Minibinder variants against ribonuclease P protein component

The target was the ribonuclease P protein component from Latescibacteria bacterium: MEKLTSRELSPLFEKGRRKRGKVLDLYWMPSDSFKVAVLLTRKVKGSVVRSKTRRRVKEALRLLLPEVKRGCHIAVVVRNGDKDYWELLRELKDLLRSVGLLCGRRYGA

The starting design was an 80-residue minibinder: KLLTRKEARKAAKKVAKAFKKGLKGVKSPKARKKIVDKILDKTEKYYESKGYEVSFPEGENADEMIRFTRHYLESNAEDN

Predicted structure:
């Protein structure tokens, strides 16, 4: 999973599209590459909670990656960290689906 | 509630001025990040007191946080 640099994130926030979910913001835009980032807002407090939350959302994103359309940059911004893994996964999948970033079928199906 | 597009542009300008003033003459990366953190804390509290949902993405250093703040405010305005 290739990570967006700070320089690549700026255009995404400036010119990208945004969809707000319950605890996640999804940003995306077309690109010649496929890169992702997971960020937390400053409202997620505590180094342990922040590390755990970042890991969970990254894991959820990795699980969904086979279904995610390529040719885009994607950032997931987490606004609070009090949701469990399955709630984060469901919201992330629903957001990706709602904006047309899911392929609908896995490769080879 | 979200900021309007006009409110977000105004907020971004105010925060940019605060960054410039607060970071003048400050060279240490740790000190610069601490100053940016304080400015963002004050901004978040100000808008929370007015009923707005304003919270900035955290960055690894001051320069990254400044770049994210500038565009994040405007991207979060008037989302339908």
């Amino acid at each position: 999973m290739e990570k967006l640099t700070s320089r690549e994130l700026s255009p995404l926030f400036e010119k990208g599209r945004r969809k707000r979910g319950k605890v996640l913001d999804l940003y995306w835009m077309p690109s010649d590459s496929f890169k992702v980032a997971v960020l937390l807002t400053r409202k997620v407090k505590g180094s342990v909670v922040r590390s755990k939350t970042r890991r969970r959302v990254k894991e959820a994103l990795r699980l969904l990656l086979p279904e995610v359309k390529r040719g885009c940059h994607i950032a997931v911004v987490v606004r609070n960290g009090d949701k469990d893994y399955w709630e984060l996964l469901r919201e992330l999948k629903d957001l990706l689906r709602s904006v047309g970033l899911l392929c609908g079928r896995r490769y080879g199906a | 509630k979200l900021l309007t597009r006009k409110e977000a542009r105004k907020a971004a300008k105010k925060v940019a001025k605060a960054f410039k003033k607060g970071l003048k003459g400050v060279k240490s990366p740790k000190a610069r990040k601490k100053i940016v953190d304080k400015i963002l804390d004050k901004t978040e509290k100000y808008y929370e007191s007015k009923g707005y949902e304003v919270s900035f993405p955290e960055g690894e250093n001051a320069d990254e946080m400044i770049r994210f703040t500038r565009h994040y405010l405007e991207s979060n305005a008037e989302d339908n």

All structures and binding effects described here were computed predictions, not experimental measurements.

The first variant changed Pro57 to Gln and Glu58 to Asp in a binder loop. Pro57 lay loosely beside target residues Leu39 to Arg42, while Glu58 paired its backbone with target Leu40 and formed a salt bridge with target Arg50. We would call the pair a predicted loser for binding, so the starting design remained the reference. Gln57 reached target Phe13 and Val77, and Asp58 kept the backbone pairing and salt bridge. However, binder Glu53, Ser55 and Tyr72 lost polar contacts, suggesting that the altered loop disturbed the wider fit. Neither mutation was tested alone.

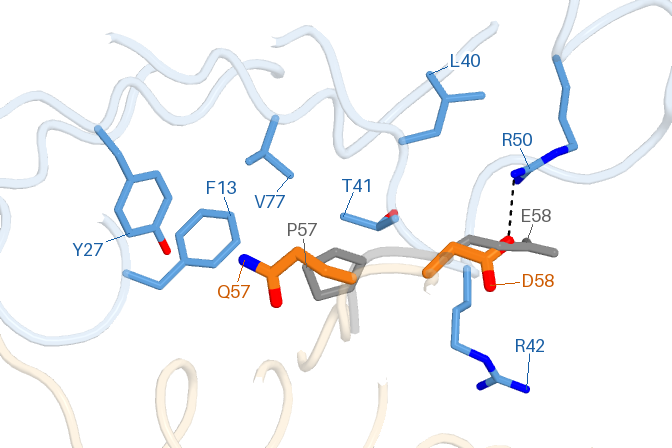
Pro57 to Gln and Glu58 to Asp, with old side chains gray, new ones orange, and target residues including Phe13, Leu40, Arg50 and Val77 blue. Dashes in these pictures mark polar contacts in a single prediction; the description keeps to bonds found in a majority of the models.

Tyr72 to Phe removed a hydroxyl from binder helix 3. The tyrosine rested against target Phe13, Tyr27 and Val77 and hydrogen-bonded to target Asp25. With this mutation, the binder was predicted to bind worse than the reference. The variant could not be placed reliably, so its contacts were unknown. The hydroxyl may have helped position the ring on this partly polar surface.

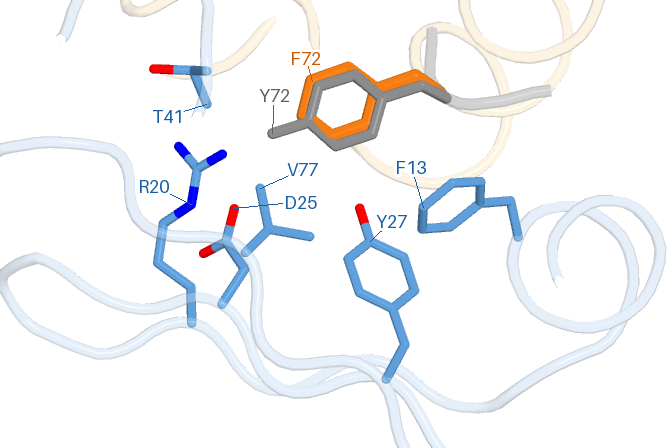
Tyr72 to Phe, with target Phe13, Asp25, Tyr27 and Val77.

Glu44 to Trp, in binder helix 2, replaced a residue that lay against target Arg42 and formed a salt bridge with it. Predicted target engagement was greatly reduced relative to the reference. No dependable bound arrangement emerged. A bulky, neutral ring probably could not substitute for a carboxylate beside the positive arginine.

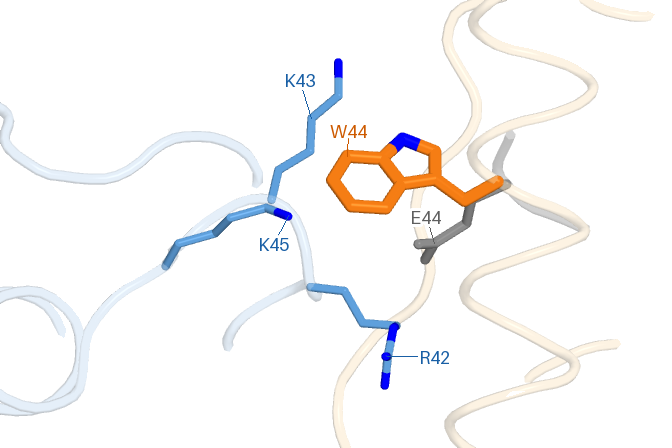
Glu44 to Trp, with target Arg42, Lys43 and Lys45.

Leu2 to His was combined with Glu64 to Lys. Leu2, near the binder's N terminus, only grazed target Arg20, while Glu64 in helix 3 rested on target Ser6. We would call this pair a loser for predicted binding. His2 gained a hydrogen bond to Arg20 and Lys64 stayed against Ser6, so the contacts did not explain the drop below the reference.

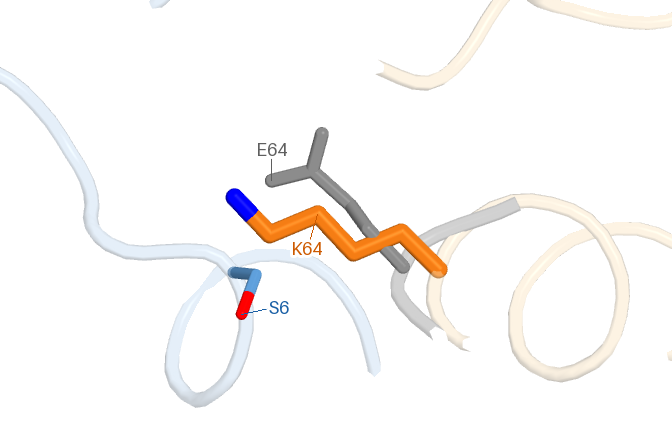
Glu64 to Lys, with target Ser6.

Tyr72 to His put a smaller, more polar ring where the binder's tyrosine met target Phe13, Asp25, Tyr27 and Val77. With histidine there, the binder was expected to bind worse than the reference. His72 hydrogen-bonded to Tyr27 but gave up the tyrosine's packing and its bond to Asp25, and binder Ser55 and Ser75 lost hydrogen bonds. Together with the Phe variant, this suggested that the site preferred a large ring with a polar tip.

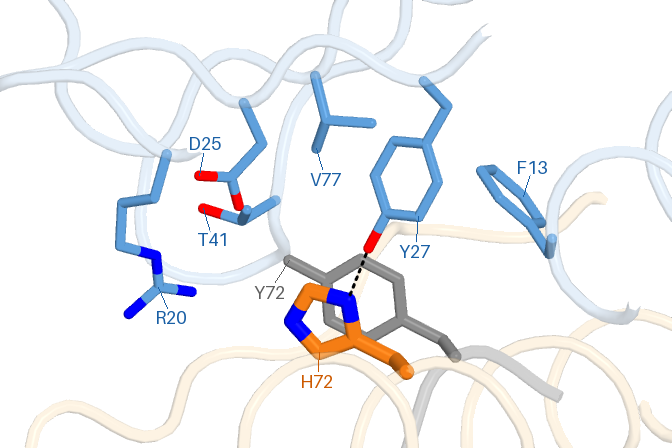
Tyr72 to His, with target Phe13, Asp25, Tyr27 and Val77.

Glu44 to Arg reversed the charge of a helix 2 residue paired with target Arg42. Modelled engagement of the target fell far below that of the reference. The binder's placement was too uncertain to assign contacts, but repulsion from target Arg42 and neighbouring Lys43 plausibly compounded the loss of the acid.

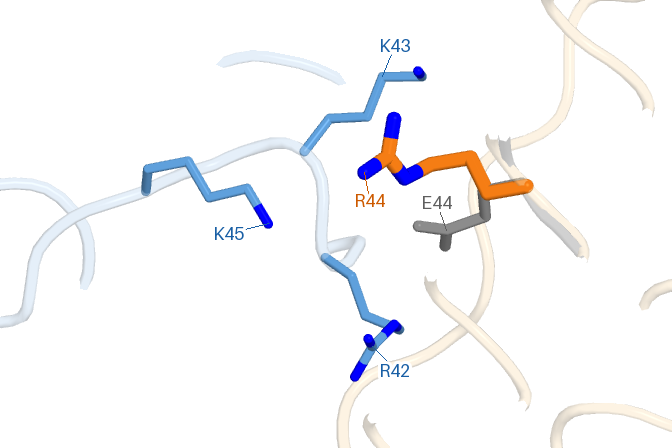
Glu44 to Arg, superimposed on the reference complex, with target Arg42, Lys43 and Lys45.

Lys13 to Arg was combined with Glu64 to Ala. Lys13, in binder helix 1, had no lasting contact with the target, while Glu64 lay against target Ser6. We would call the pair a predicted winner for binding, and both mutations were carried into a new reference. Arg13 also made no lasting contact, and Ala64 only brushed Ser6, leaving the gain unexplained by contacts. Alanine's preference for helices may have helped, but neither mutation could be credited alone.

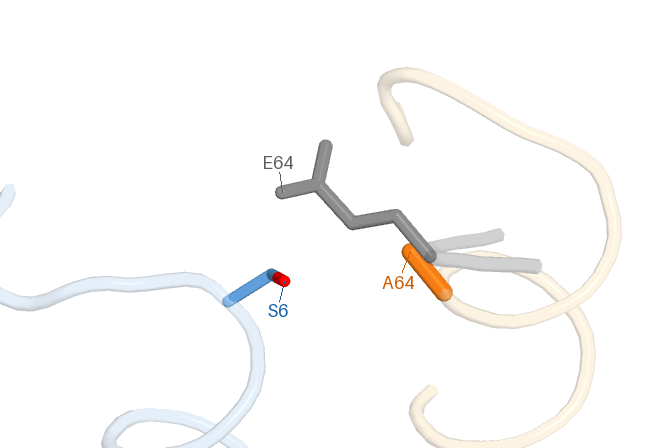
Glu64 to Ala, with target Ser6.

Ala16 to Ser added a hydroxyl at a binder helix 1 position with no persistent target contact. With this mutation, the binder was predicted to bind about equally well, and the reference was kept. Ser16 likewise found no partner on the target, which probably explained the tolerance.

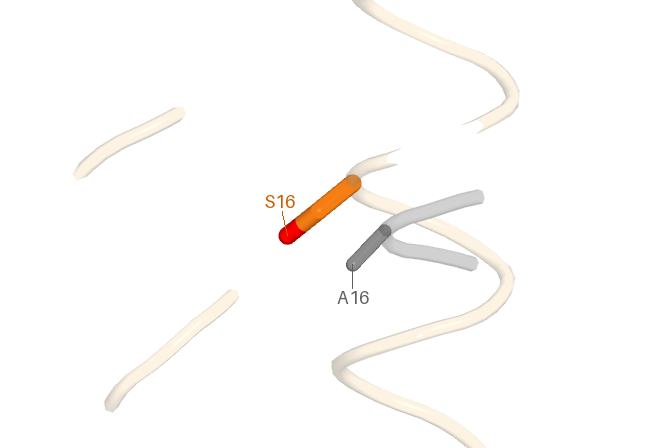
Ala16 to Ser, with no target residue near enough to show.

Glu44 to Asp kept the charge but shortened the helix 2 side chain that formed a salt bridge with target Arg42. Computed target engagement was reduced relative to the reference. Asp44 scarcely reached target Arg42 and Lys43. Binder Glu53 also lost its salt bridge to target Arg20, although binder Arg67 gained contact with target Ser10. The loss was milder than with Trp or Arg, suggesting that both negative charge and glutamate's reach mattered.

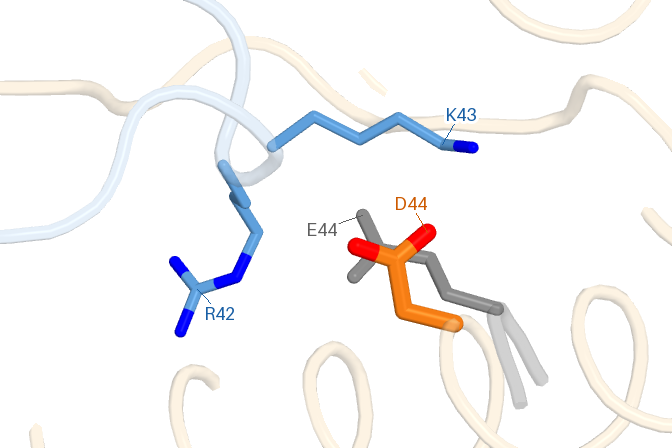
Glu44 to Asp, with target Arg42 and Lys43.

Ser75 to Asp introduced a charge into binder helix 3. The serine sat against target Tyr27 and hydrogen-bonded to it, and also made a backbone hydrogen bond with target Arg18. We would call this mutation a loser for predicted binding against the reference. Asp75 kept the packing and the backbone bond but lost the bond to Tyr27, while binder Glu53 lost its pairing with target Arg20. A small hydroxyl apparently fitted here better than a carboxylate.

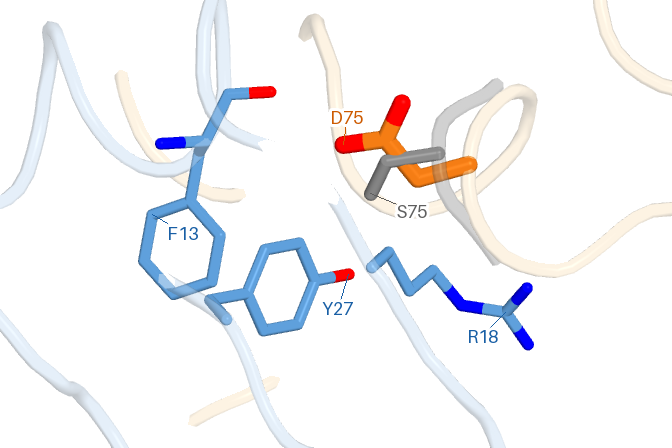
Ser75 to Asp, with target Phe13, Arg18 and Tyr27.

Glu53 to Leu replaced the binder loop residue that formed a salt bridge with target Arg20. With leucine there, the binder was expected to bind worse than the reference. Leu53 made only glancing contact with Arg20, so it probably offered too little hydrophobic packing to repay the lost charge pair.

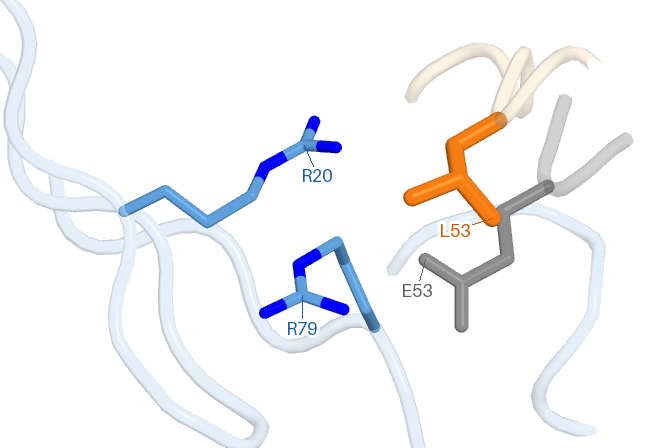
Glu53 to Leu, with target Arg20 and Arg79.

Asp41 to Phe replaced another acid in binder helix 2 that paired with target Arg42. Predicted engagement was lower than for the reference. Phe41 hardly met the arginine, and a new salt bridge from binder Glu53 to target Arg79 did not make up the difference. As at position 44, Arg42 seemed to favor an acid over an aromatic ring.

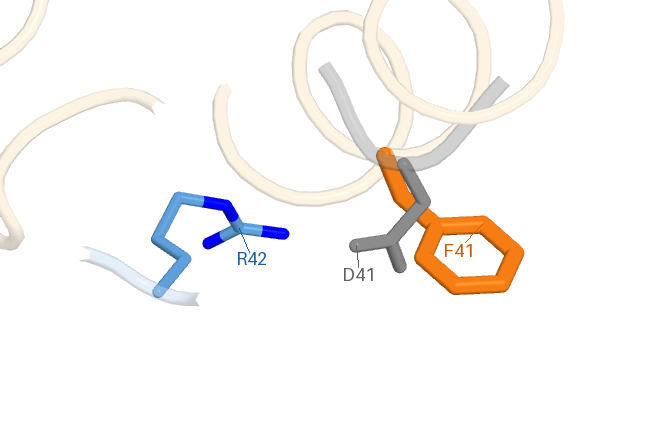
Asp41 to Phe, with target Arg42.

Glu58 to Ala was combined with Phe68 to Glu. In the current reference, loop residue Glu58 paired its backbone with target Leu40 and formed salt bridges with target Arg50 and Arg54. Phe68, in helix 3, lay on target Ser6, Leu9, Phe13 and Leu39. We would call the pair a predicted loser for binding. Ala58 kept only the backbone pairing, and Glu68 touched only Phe13. The lost salt bridges, the charge on a largely hydrophobic patch, or both could have been responsible.

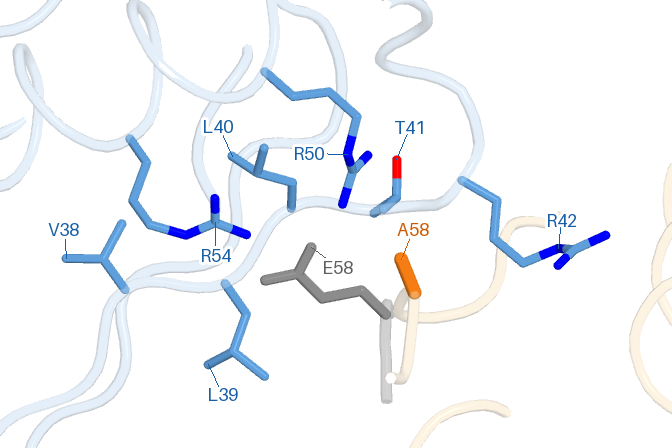
Glu58 to Ala, with target residues including Leu40, Arg50 and Arg54.

His71 to Val changed a binder helix 3 residue resting on target Phe13 and Glu14. With valine there, the binder was predicted to bind better, and this variant became the reference. Val71 kept the same partners. Binder Glu53 gained a salt bridge to target Arg79, and binder Glu58 added a hydrogen bond to the backbone of target Leu40. A compact nonpolar side chain may have suited Phe13 better and let the binder settle more favorably.

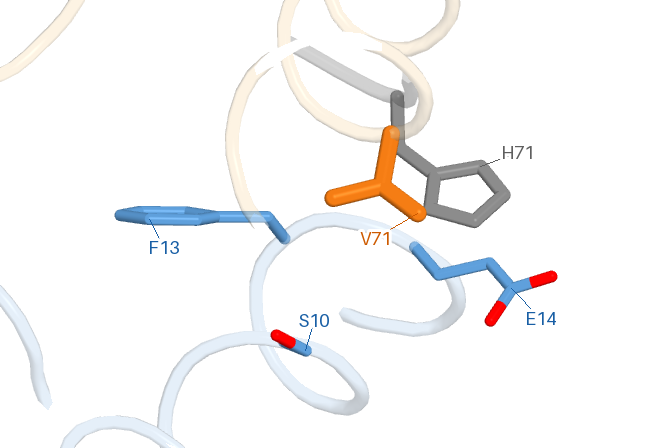
His71 to Val, with target Ser10, Phe13 and Glu14.

Glu44 to Trp was tried on the updated reference, where the binder's glutamate still paired with target Arg42. Modelled target engagement was sharply reduced by comparison. Again the variant had no reliable placement, suggesting that the gains elsewhere had not relieved the need for this acid.

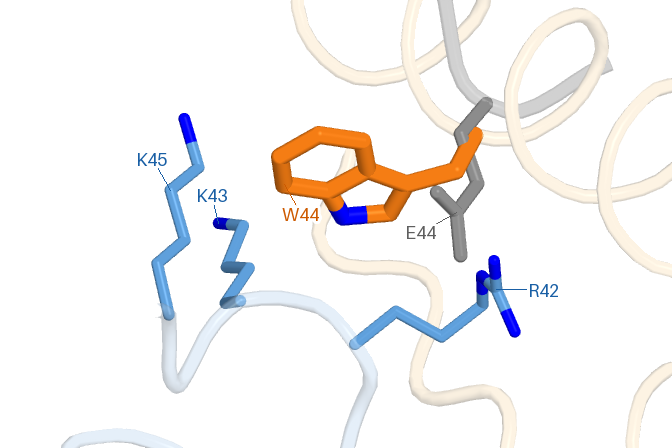
Glu44 to Trp in the updated design, with target Arg42, Lys43 and Lys45.

Phe68 to Leu replaced the helix 3 ring that now lay against target Ser6, Leu9 and Phe13. We would call this mutation a winner by a large margin for predicted binding, and it entered the reference. Leu68 kept those partners and added target Ser10, while binder Arg67, Val71 and Ser75 gained packing on target Ser6, Ser10 and Tyr27, respectively. The smaller hydrophobic side chain probably let the helix sit more snugly. The gain came despite binder Glu53 losing its salt bridge to target Arg79 and binder Tyr72 losing its hydrogen bond to target Asp25.

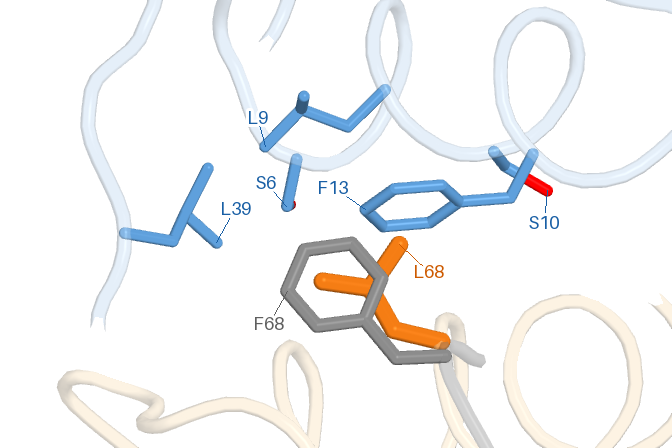
Phe68 to Leu, with target Ser6, Leu9, Ser10, Phe13 and Leu39.

The best design carried Lys13 to Arg, Glu64 to Ala, Phe68 to Leu and His71 to Val. It was predicted to bind far better than the starting design, with a confidently modelled interface. Its sequence was: KLLTRKEARKAARKVAKAFKKGLKGVKSPKARKKIVDKILDKTEKYYESKGYEVSFPEGENADAMIRLTRVYLESNAEDN

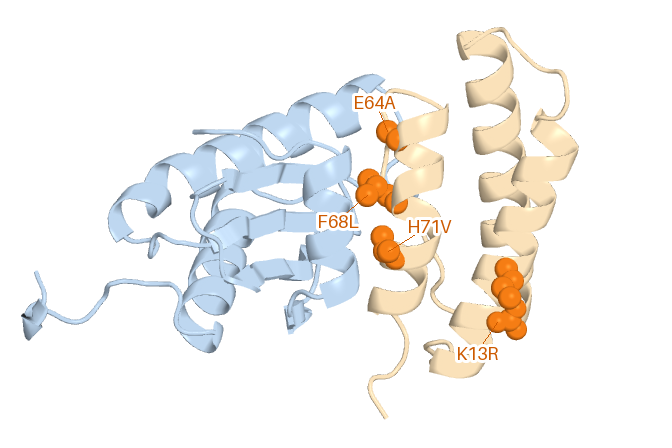
The whole final complex, with the target pale blue, the binder pale orange, and side chains that differ from the start as orange spheres.

Overall, the predictions favored acids facing the target's basic residues. Binder Asp37, Asp41 and Glu44 surrounded target Arg42, and binder Glu48 paired with target Lys43, although positions 37 and 48 were never varied. Glu44 was the most sensitive position tested: shortening it hurt, and a bulky ring or positive charge hurt far more. In the binder loop, Glu53 paired with target Arg20 and Glu58 with target Arg50 and Arg54, while the backbones of Phe56 and Glu58 bonded to those of target Arg42 and Leu40. Hydrophobic replacements at binder positions 41 and 53 were disfavored.

Along binder helix 3, the predictions favored compact nonpolar side chains, Leu68 and Val71, against the surface around target Phe13. They also favored Ser75 over an acid beside target Tyr27, and Tyr72 over Phe or His, even though its bond to target Asp25 proved dispensable. The preferred binder kept these polar residues and the acids at positions 41, 44 and 53, and avoided the bulkier rings at positions 68 and 71.